# Substitutions in a minibinder against a DALR anticodon binding domain-containing protein

The target was a DALR anticodon binding domain-containing protein from Cyanophyceae.

Target sequence: MTKTRIIKSIYPLTIKIINISIQQQLQQFLFTQLLNLDRANFTHFLSNNLPISLYRLPNIDAFTYRCAIAFQLSSHSPLSPLTLADTIFNTLQQQPNHPEETLSLTFTLKLLDPGWLEFTLCDRSLSCWLQSWQIFPYPRKRFTQKSTTHDNLWPLQYTYARCCTLLRLGEQEQLITLKNPLFPPYQWPLSTSHSIPWSSLGLNQFERSLISQMLLTVDRLLNESGSHEIKLALALSEHFLEFERHCRIFGATSRYKPQLSQARLGLVAITQILLQGLWLSQTEQPPRHRL

Starting binder: EEEEEEEEEEISERLNKIKEKIMDRAEDEDFFDKDMITIDLGALAKILKSKDIPKWIRENAVMFIKAIYELVFGTDEEFDFEFDE

Here is the predicted structure of the unmutated complex.
């Protein structure tokens, strides 16, 4: 009886952060490794620049990307998917460690029967990913006028305005500093001199659930084949409102754990810019930051 | 002969198109596409029962079907096929 089973595992596998989509970084990294292998049975896949399929698993206790590359390659090779995946695994295992000079992501890499590769993000790397929002350009989608503008956008407008209100209050309470002018389109809303203590997050289930949705949203924004922006915005809004209900920012938290408040306001900032970008993909008018 | 190689390439391209569609649908968090994935897997399985398909293409595609079914539905036992000859 064949069940999914771990055959090999290696930790650490470290990849430099070069954009905010983890899916794209893994795809680019894997494509480069296939080119370096220079195998005849990879030629069809590489010469046609076929996309590497990655699936984000739903578990929020560990952010895992399951890769189908071996199954894609097996369509043009008599080698089994497991043999192909094992070849790729061994190449990735031999990667040299890099000195920590830039932001990087660290994964556990697993080879699973019958030919999956799985990348599980280390929790310490979440701080690096969160910090990268201040460094790299944000995903930008061209506005496309849609006949479905009758969709109920009120939850998106409400949640966006709520994020902006929390950020203004955070500045008033001297926890953060906002840019001038406020909430510029497609830009990080906090002053570039402001440092967010991301390591102060406890990463409870509500924080993890919001971060999980942020990871998915970014991966989907860079995929221009789908028109799922409203669905992504509503899902992000739902996760944010649950986070807000259970994760205190002000009051006792800001008095006794101000670094936690600052880190949670950083999550509000990421939510704000993602909702703004999703809104601007749907309409020409910016969302209101005050209701 | 060259005709057999061309037919093998055509079959491979048809199967790859279906595989790509299945993989694209499996990326969606929304399980509204589960029924479409099942239909596409069934269509793939139907093509694989043809006697004209090289054995290695069939075996690799069967492994793909089982793996995707487990990814989407959490088990591969309900979609197990046997292609014995």
């Amino acid at each position: 009886m064949t069940k999914t089973r771990i055959i090999k595992s290696i930790y650490p596998l470290t990849i430099k952060i070069i954009n905010i989509s983890i899916q794209q970084q893994l795809q680019q990294f894997l494509f480069t490794q296939l080119l370096n292998l220079d195998r005849a049975n990879f030629t069809h896949f590489l010469s046609n620049n076929l996309p590497i399929s990655l699936y984000r698993l739903p578990n929020i206790d560990a952010f895992t990307y399951r890769c189908a590359i071996a199954f894609q390659l097996s369509s043009h090779s008599p080698l089994s998917p497991l043999t192909l995946a094992d070849t790729i695994f061994n190449t990735l295992q031999q990667q040299p460690n890099h000195p920590e000079e830039t932001l990087s992501l660290t994964f556990t890499l697993k080879l699973l029967d019958p030919g999956w590769l799985e990348f599980t993000l280390c929790d310490r790397s979440l701080s690096c990913w969160l910090q990268s929002w201040q460094i790299f350009p944000y995903p930008r989608k061209r506005f496309t006028q849609k006949s479905t503008t009758h969709d109920n956008l009120w939850p998106l407008q409400y949640t966006y305005a709520r994020c902006c209100t929390l950020l203004r209050l955070g500045e008033q309470e001297q926890l953060i500093t906002l840019k001038n002018p406020l909430f510029p389109p497609y830009q990080w809303p906090l002053s570039t001199s402001h440092s967010i203590p991301w390591s102060s997050l406890g990463l409870n289930q509500f924080e993890r659930s919001l971060i999980s949705q942020m990871l998915l949203t970014v991966d989907r924004l860079l995929n221009e084949s789908g028109s799922h922006e409203i669905k992504l915005a509503l899902a992000l809004s739902e996760h944010f409102l649950e986070f807000e209900r259970h994760c205190r920012i002000f009051g006792a938290t800001s008095r006794y754990k101000p670094q936690l408040s600052q880190a949670r306001l950083g999550l509000v900032a990421i939510t704000q810019i993602l909702l703004q970008g999703l809104w601007l993909s749907q309409t020409e008018q910016p969302p209101r930051h005050r209701l | 002969e060259e005709e057999e190689e061309e037919e093998e390439e055509e079959i491979s391209e048809r199967l790859n198109k279906i595989k790509e569609k299945i993989m694209d649908r499996a990326e969606d968090e929304d399980f509204f596409d589960k029924d479409m994935i099942t239909i596409d897997l069934g269509a793939l399985a139907k093509i694989l029962k043809s006697k004209d398909i090289p054995k290695w293409i069939r075996e690799n595609a069967v492994m793909f079907i089982k793996a995707i079914y487990e990814l989407v539905f959490g088990t591969d036992e309900e979609f197990d096929f046997e292609f014995d000859e």

All structures and binding outcomes below were computed, and none was tested experimentally.

## Mutant 1: M23F, D28V, D76N

In binder helix 1, Met23 lay against target Ser53, Tyr55 and Gln72, while Asp28 grazed target Arg220 and His228. Loop residue Asp76 brushed target Met1. The predicted call: worse, so the starting design stayed. No reliable pose emerged, leaving the cause unclear.

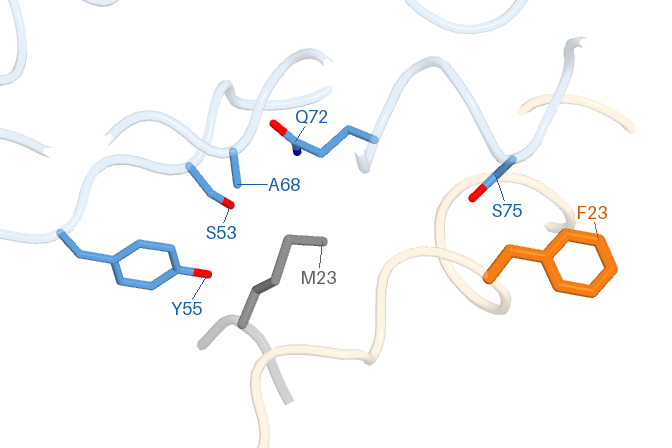
M23F overlaid on the earlier pose near target Ser53, Tyr55 and Gln72, with the old side chain gray, the new one orange and target residues blue. Each close-up shows one of several predicted models, with close polar atoms joined by dashes; some don't hold up in repeat predictions, and the text doesn't count them.

## Mutant 2: M23L, E29G, E77T

Met23 changed again, alongside two binder loop residues: Glu29, which skimmed target Leu216 and Arg220, and Glu77, which had no lasting contact. Predicted affinity improved, making this the running best.

Leu23 kept the packing against target Ser53 and Gln72, and binder Phe31 gained contact with target Lys231. Leucine may have fitted better, or shedding two negative charges may have helped; the effects could not be separated.

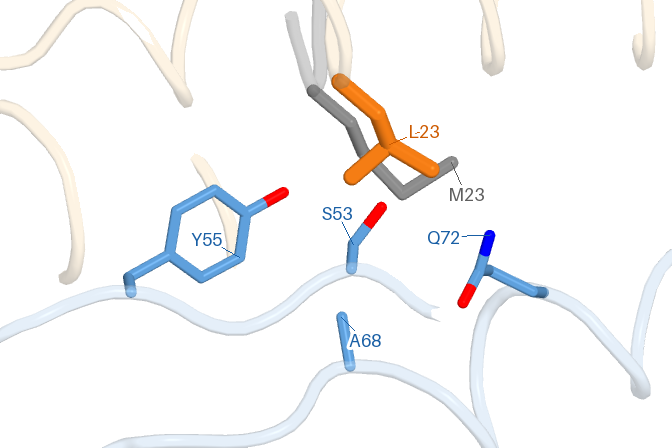
M23L beside target Ser53, Tyr55, Ala68 and Gln72.

## Mutant 3: D24K

Asp24, in binder helix 1, made no consistent target contact. With D24K, modelled binding came out much stronger than for the running best, and the substitution was kept.

Lys24 found no steady partner either, so contacts did not explain the gain. Reversing a charge on this very acidic binder may have eased internal repulsion or improved long-range electrostatics.

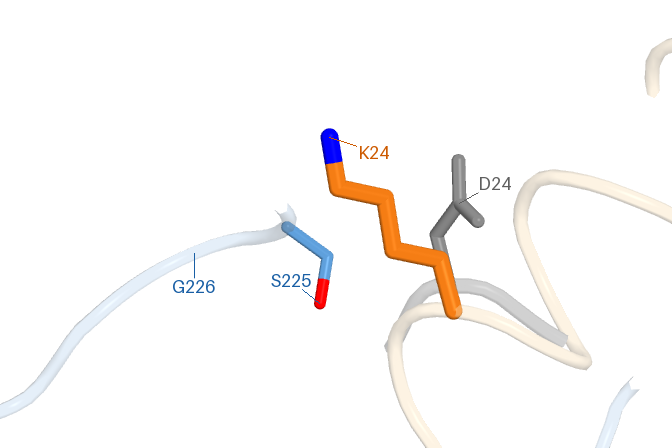
D24K with target Ser225 and Gly226.

## Mutant 4: A26P, L71R, T75F

Binder Ala26 (helix 1) and Leu71 (helix 3) both rested on target Tyr55, with Leu71 also reaching target Trp116. Loop residue Thr75 grazed target Met1 and Lys3. This mutant was predicted to fall far short of the running best and was dropped.

It had no dependable pose. Proline could have disrupted the helix, and arginine could have been repelled by target Arg66.

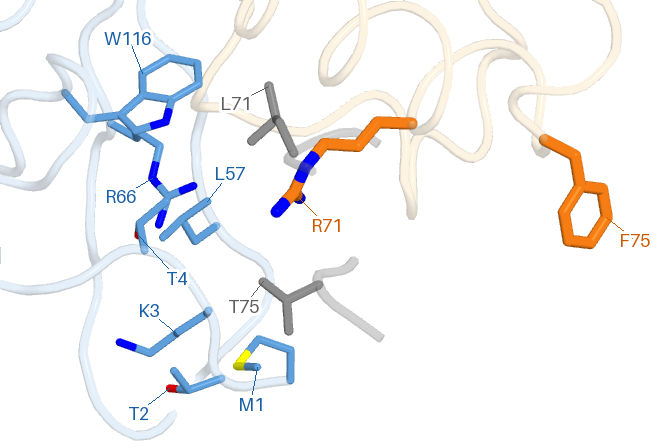
L71R and T75F overlaid on the earlier pose, with target Met1, Lys3, Arg66 and Trp116.

## Mutant 5: G29V

Binder Gly29, in the loop after helix 1, lightly touched target Arg220. The computed call on G29V: worse, so glycine stayed.

Val29 merely brushed target Arg56, although binder Asp28 gained a salt bridge to target Arg220. The turn may have needed backbone angles that are easy for glycine but awkward for branched valine.

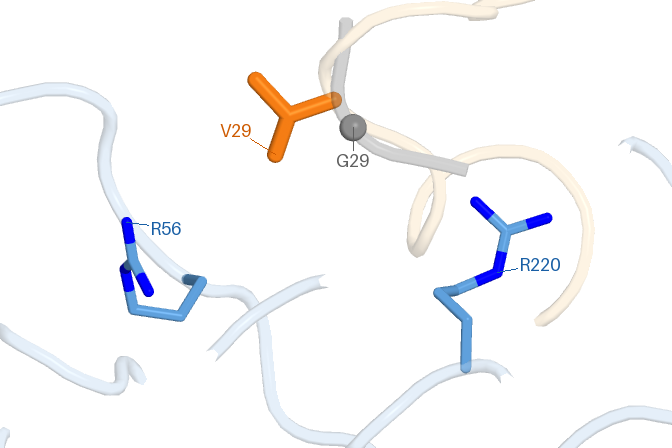
G29V with target Arg56 and Arg220.

## Mutant 6: F64Y

Phe64, in binder helix 3, sat against target Phe71. Expected affinity with F64Y was greatly diminished versus the running best, and phenylalanine remained.

The mutant could not be placed confidently. Since only a hydroxyl was added, this aromatic contact probably lacked room or a hydrogen-bond partner for it.

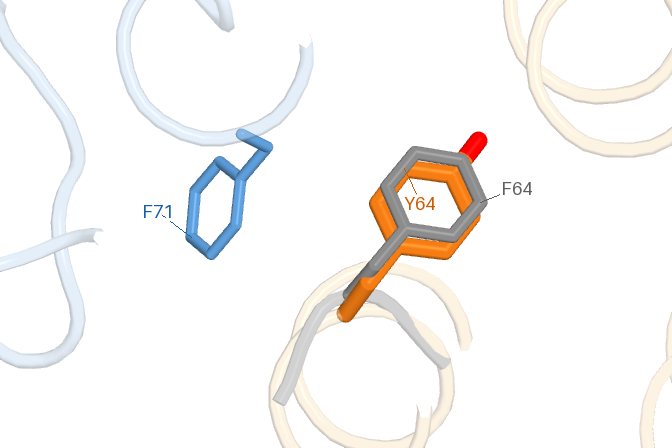
F64Y beside target Phe71.

## Mutant 7: F31M

Binder loop residue Phe31 leaned on target His228, Lys231 and Leu232. With F31M, predicted binding came out about equal to the running best, which kept Phe31.

Met31 held no stable contact. Binder Leu23 also lost target Tyr55, while binder Glu27 picked up target Ser53. The ring's packing apparently added little or was compensated elsewhere.

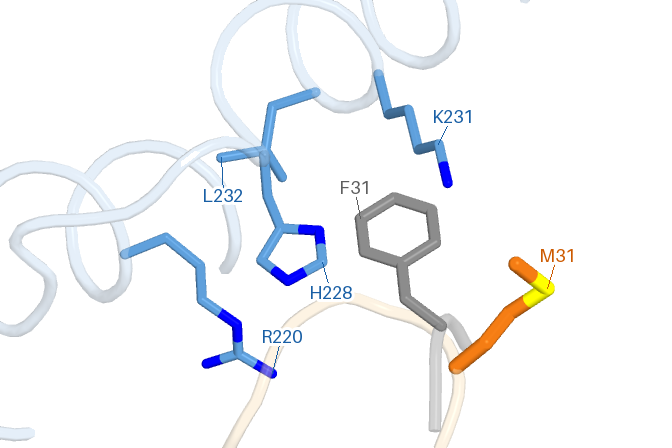
F31M with target His228, Lys231 and Leu232.

## Mutant 8: D76W

Asp76, in the binder's final loop, had no regular target partner. The binder carrying D76W underperformed the running best in the prediction and was set aside.

Trp76 did lie against target Lys3, and binder Asn16 gained a hydrogen bond to target His76, so the contacts did not account for the decline. A large hydrophobic ring may have been a liability at this edge.

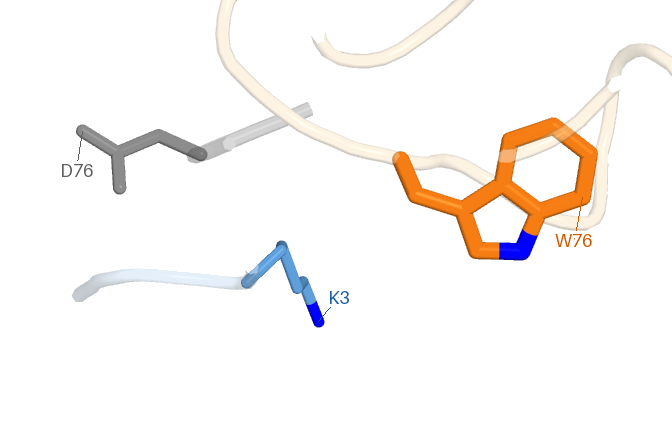
D76W near target Lys3, with the old binder overlaid on the new pose.

## Mutant 9: M63I

Met63, in binder helix 3, contacted target Pro81. The predicted call on M63I: better, and it joined the running best.

Ile63 reached both target Pro81 and Pro114, suggesting that a compact, branched side chain suited these nonpolar rings. Helix 1 contacts also changed: binder Leu23 and Ala26 left target Tyr55, Leu23 met target Ala68, and binder Glu27 engaged target Ser53 and the Leu54 backbone.

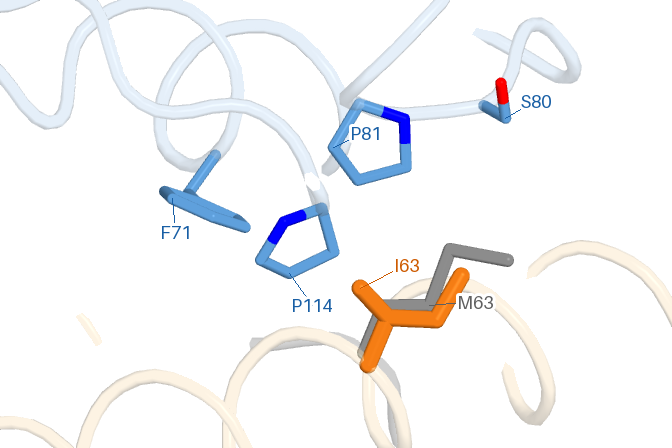
M63I with target Phe71, Pro81 and Pro114.

## Mutant 10: E13Q, L23F, A67L

In binder helix 1, Glu13 hydrogen-bonded to target His44, and Leu23 nestled against target Ser53, Ala68 and Gln72. Ala67, in helix 3, faced target Phe71, Pro114 and Trp116. Computed affinity fell sharply versus the running best, and nothing was kept.

No trustworthy pose resulted. Larger side chains at 23 or 67 plausibly overfilled their sites. Phe23 had also appeared in mutant 1, but was never tried alone.

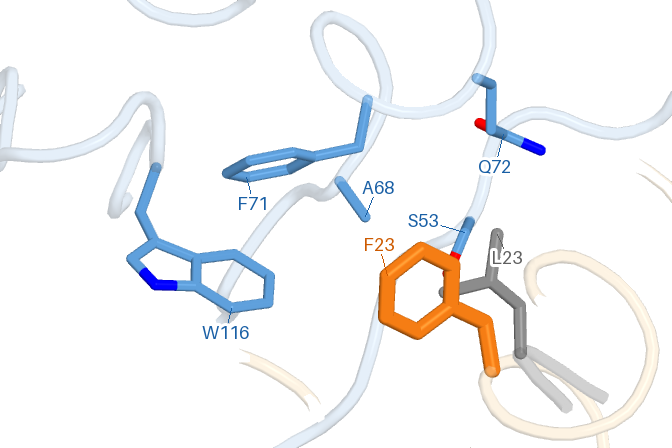
L23F with target Ser53, Ala68 and Gln72.

## Mutant 11: S12L, W56S, A67I

Binder Ser12 (helix 1) hydrogen-bonded to the target Ser75 backbone. In helix 3, Trp56 covered target His76, Ser77 and Pro78, while Ala67 met target Phe71, Pro114 and Trp116. With these substitutions, modelled binding came out far weaker, and the running best stood.

The pose was uncertain. A lost hydrogen bond, lost aromatic surface or crowding at 67 could each have contributed.

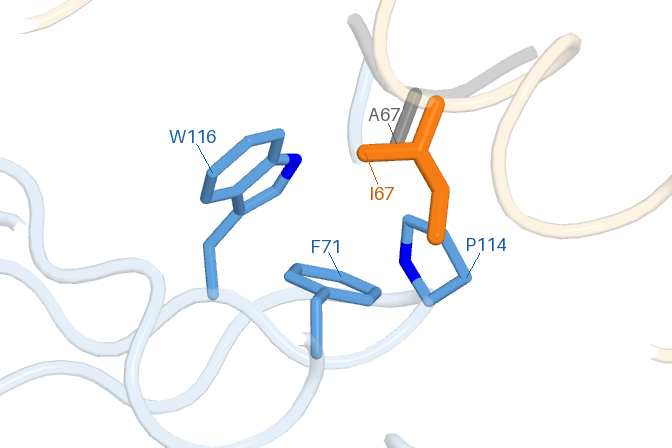
A67I with target Phe71, Pro114 and Trp116.

## Mutant 12: N16D, A26L, L71Q

In binder helix 1, Asn16 hydrogen-bonded to target Ser75, and Ala26 now only grazed target Tyr55. Binder Leu71 touched target Tyr55, Arg66 and Trp116. This mutant was predicted to outperform the running best and replaced it.

Asp16 hydrogen-bonded to target Ser75 and His76, Leu26 settled against target Tyr55, and Gln71 hydrogen-bonded to target Tyr55 and Arg66. Binder Ile68 picked up target Trp116. Together, these gains probably outweighed the hydrogen bonds that binder Glu13 and Glu20 lost, though no single substitution could be credited.

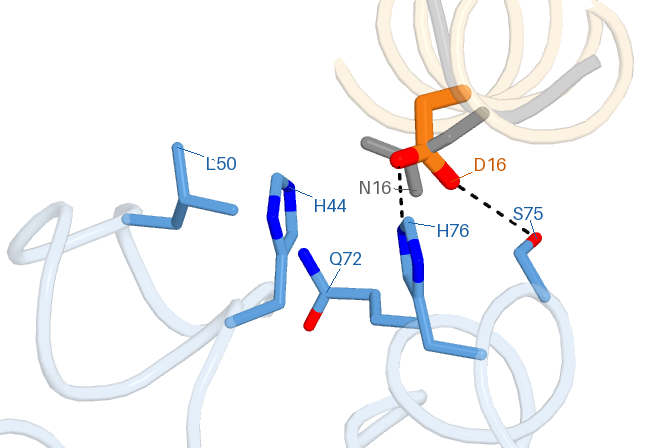
N16D with target Gln72, Ser75 and His76.

## Mutant 13: D28E

Asp28, at the end of binder helix 1, formed a salt bridge with target Arg220. The modelled call on D28E: far worse, so aspartate stayed.

Glu28 had no persistent contact and the pose shifted, costing packing against target His76, Trp116 and Lys3. The charge was unchanged, so the extra methylene likely spoiled the bridge's geometry.

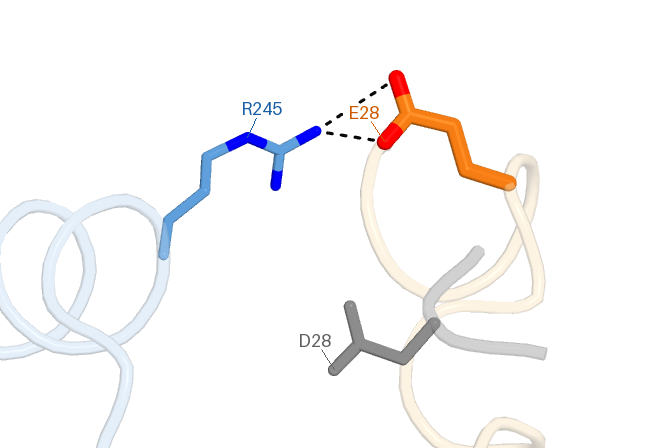
D28E with target Arg245, the old binder overlaid on the new pose.

## Mutant 14: F31D, N60T, Q71R

Asn60, in binder helix 3, hydrogen-bonded to the backbone of target Ser74, Ser77 and Leu79. Binder Phe31 rested on target Lys231 and Leu232, and binder Gln71 bonded to target Tyr55 and Arg66. Predicted affinity dropped steeply versus the running best, and the mutant was discarded.

Asp31 lost contact, Thr60 kept only the Ser74 bond, and Arg71 brought positive charge close to Arg66. Threonine's shorter reach and charge repulsion were both plausible causes.

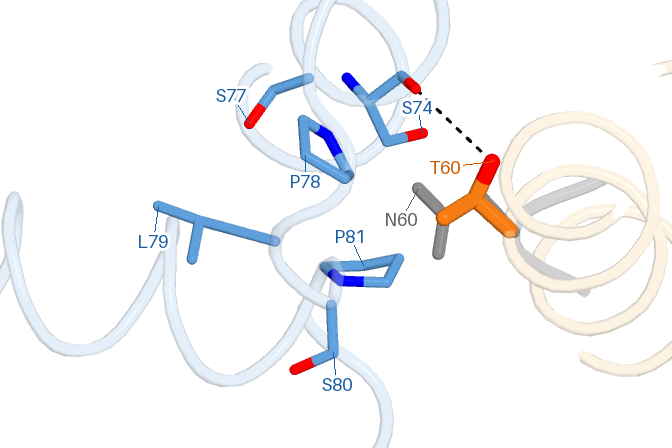
N60T with target Ser74, Ser77 and Leu79.

## Mutant 15: L15N, K19E, E70Y

In binder helix 1, Leu15 skimmed target Ser75, while Lys19 hydrogen-bonded to that serine and the target Phe71 backbone. Glu70, in helix 3, lay against target Lys3 and hydrogen-bonded to target Thr4. With these substitutions, computed binding came out much weaker than for the running best, which was retained.

No convincing pose was found. Glutamate cannot donate lysine's hydrogen bonds and tyrosine lacks a carboxylate, so either loss could have mattered, as could poorer helix stability with Asn15.

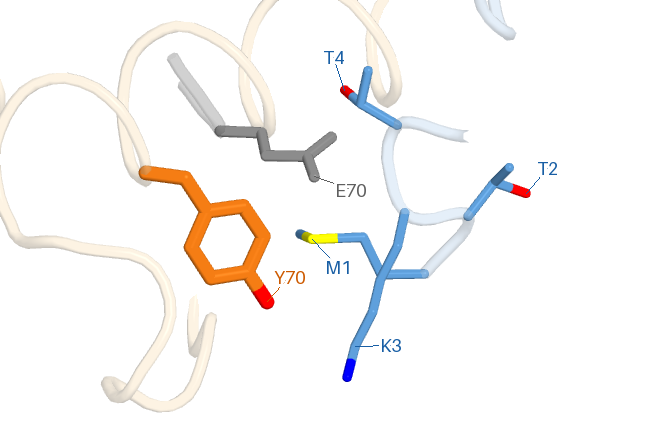
E70Y overlaid on the earlier pose near target Lys3 and Thr4.

## What this target wants from a binder

Mutant 12 was best overall, carrying N16D, M23L, D24K, A26L, E29G, M63I, L71Q and E77T. It was predicted to bind far better than the start, with a confidently modelled interface.

Final binder: EEEEEEEEEEISERLDKIKEKILKRLEDGDFFDKDMITIDLGALAKILKSKDIPKWIRENAVIFIKAIYEQVFGTDTEFDFEFDE

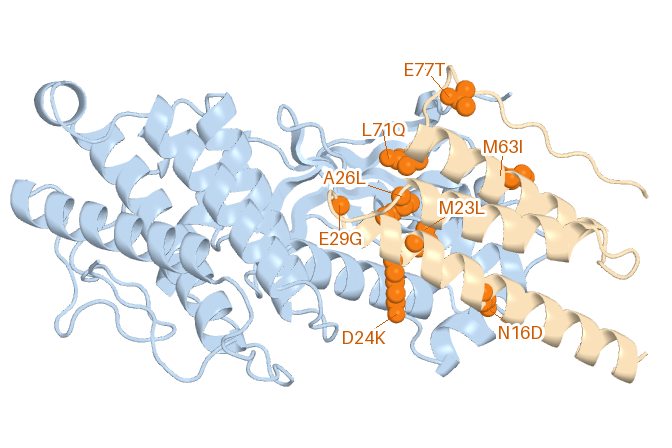
The final complex, with the target pale blue, the binder pale orange and side chains differing from the start as orange spheres.

The predictions favored a closely fitted nonpolar face on binder helix 3: Ile63 against target Pro81 and Pro114, Phe64 against target Phe71, and probably a small residue at 67. Single substitutions also supported binder Asp28 opposite target Arg220, lysine over aspartate at 24, and glycine over valine at 29.

Combined substitutions gave less direct support for binder leucines at 23 and 26, beside target Gln72 and Tyr55 respectively, and for Trp56 over target His76 to Pro78. The same held for the hydrogen bonds from binder Asp16, Lys19 and Asn60 around target Ser75, from Glu70 to target Thr4, and from Gln71 to target Tyr55 and Arg66.

In the binder, the predictions disfavored tyrosine at 64, glutamate at 28 and tryptophan at 76 and, less certainly, extra bulk at 23 or 67, proline at 26 and arginine at 71.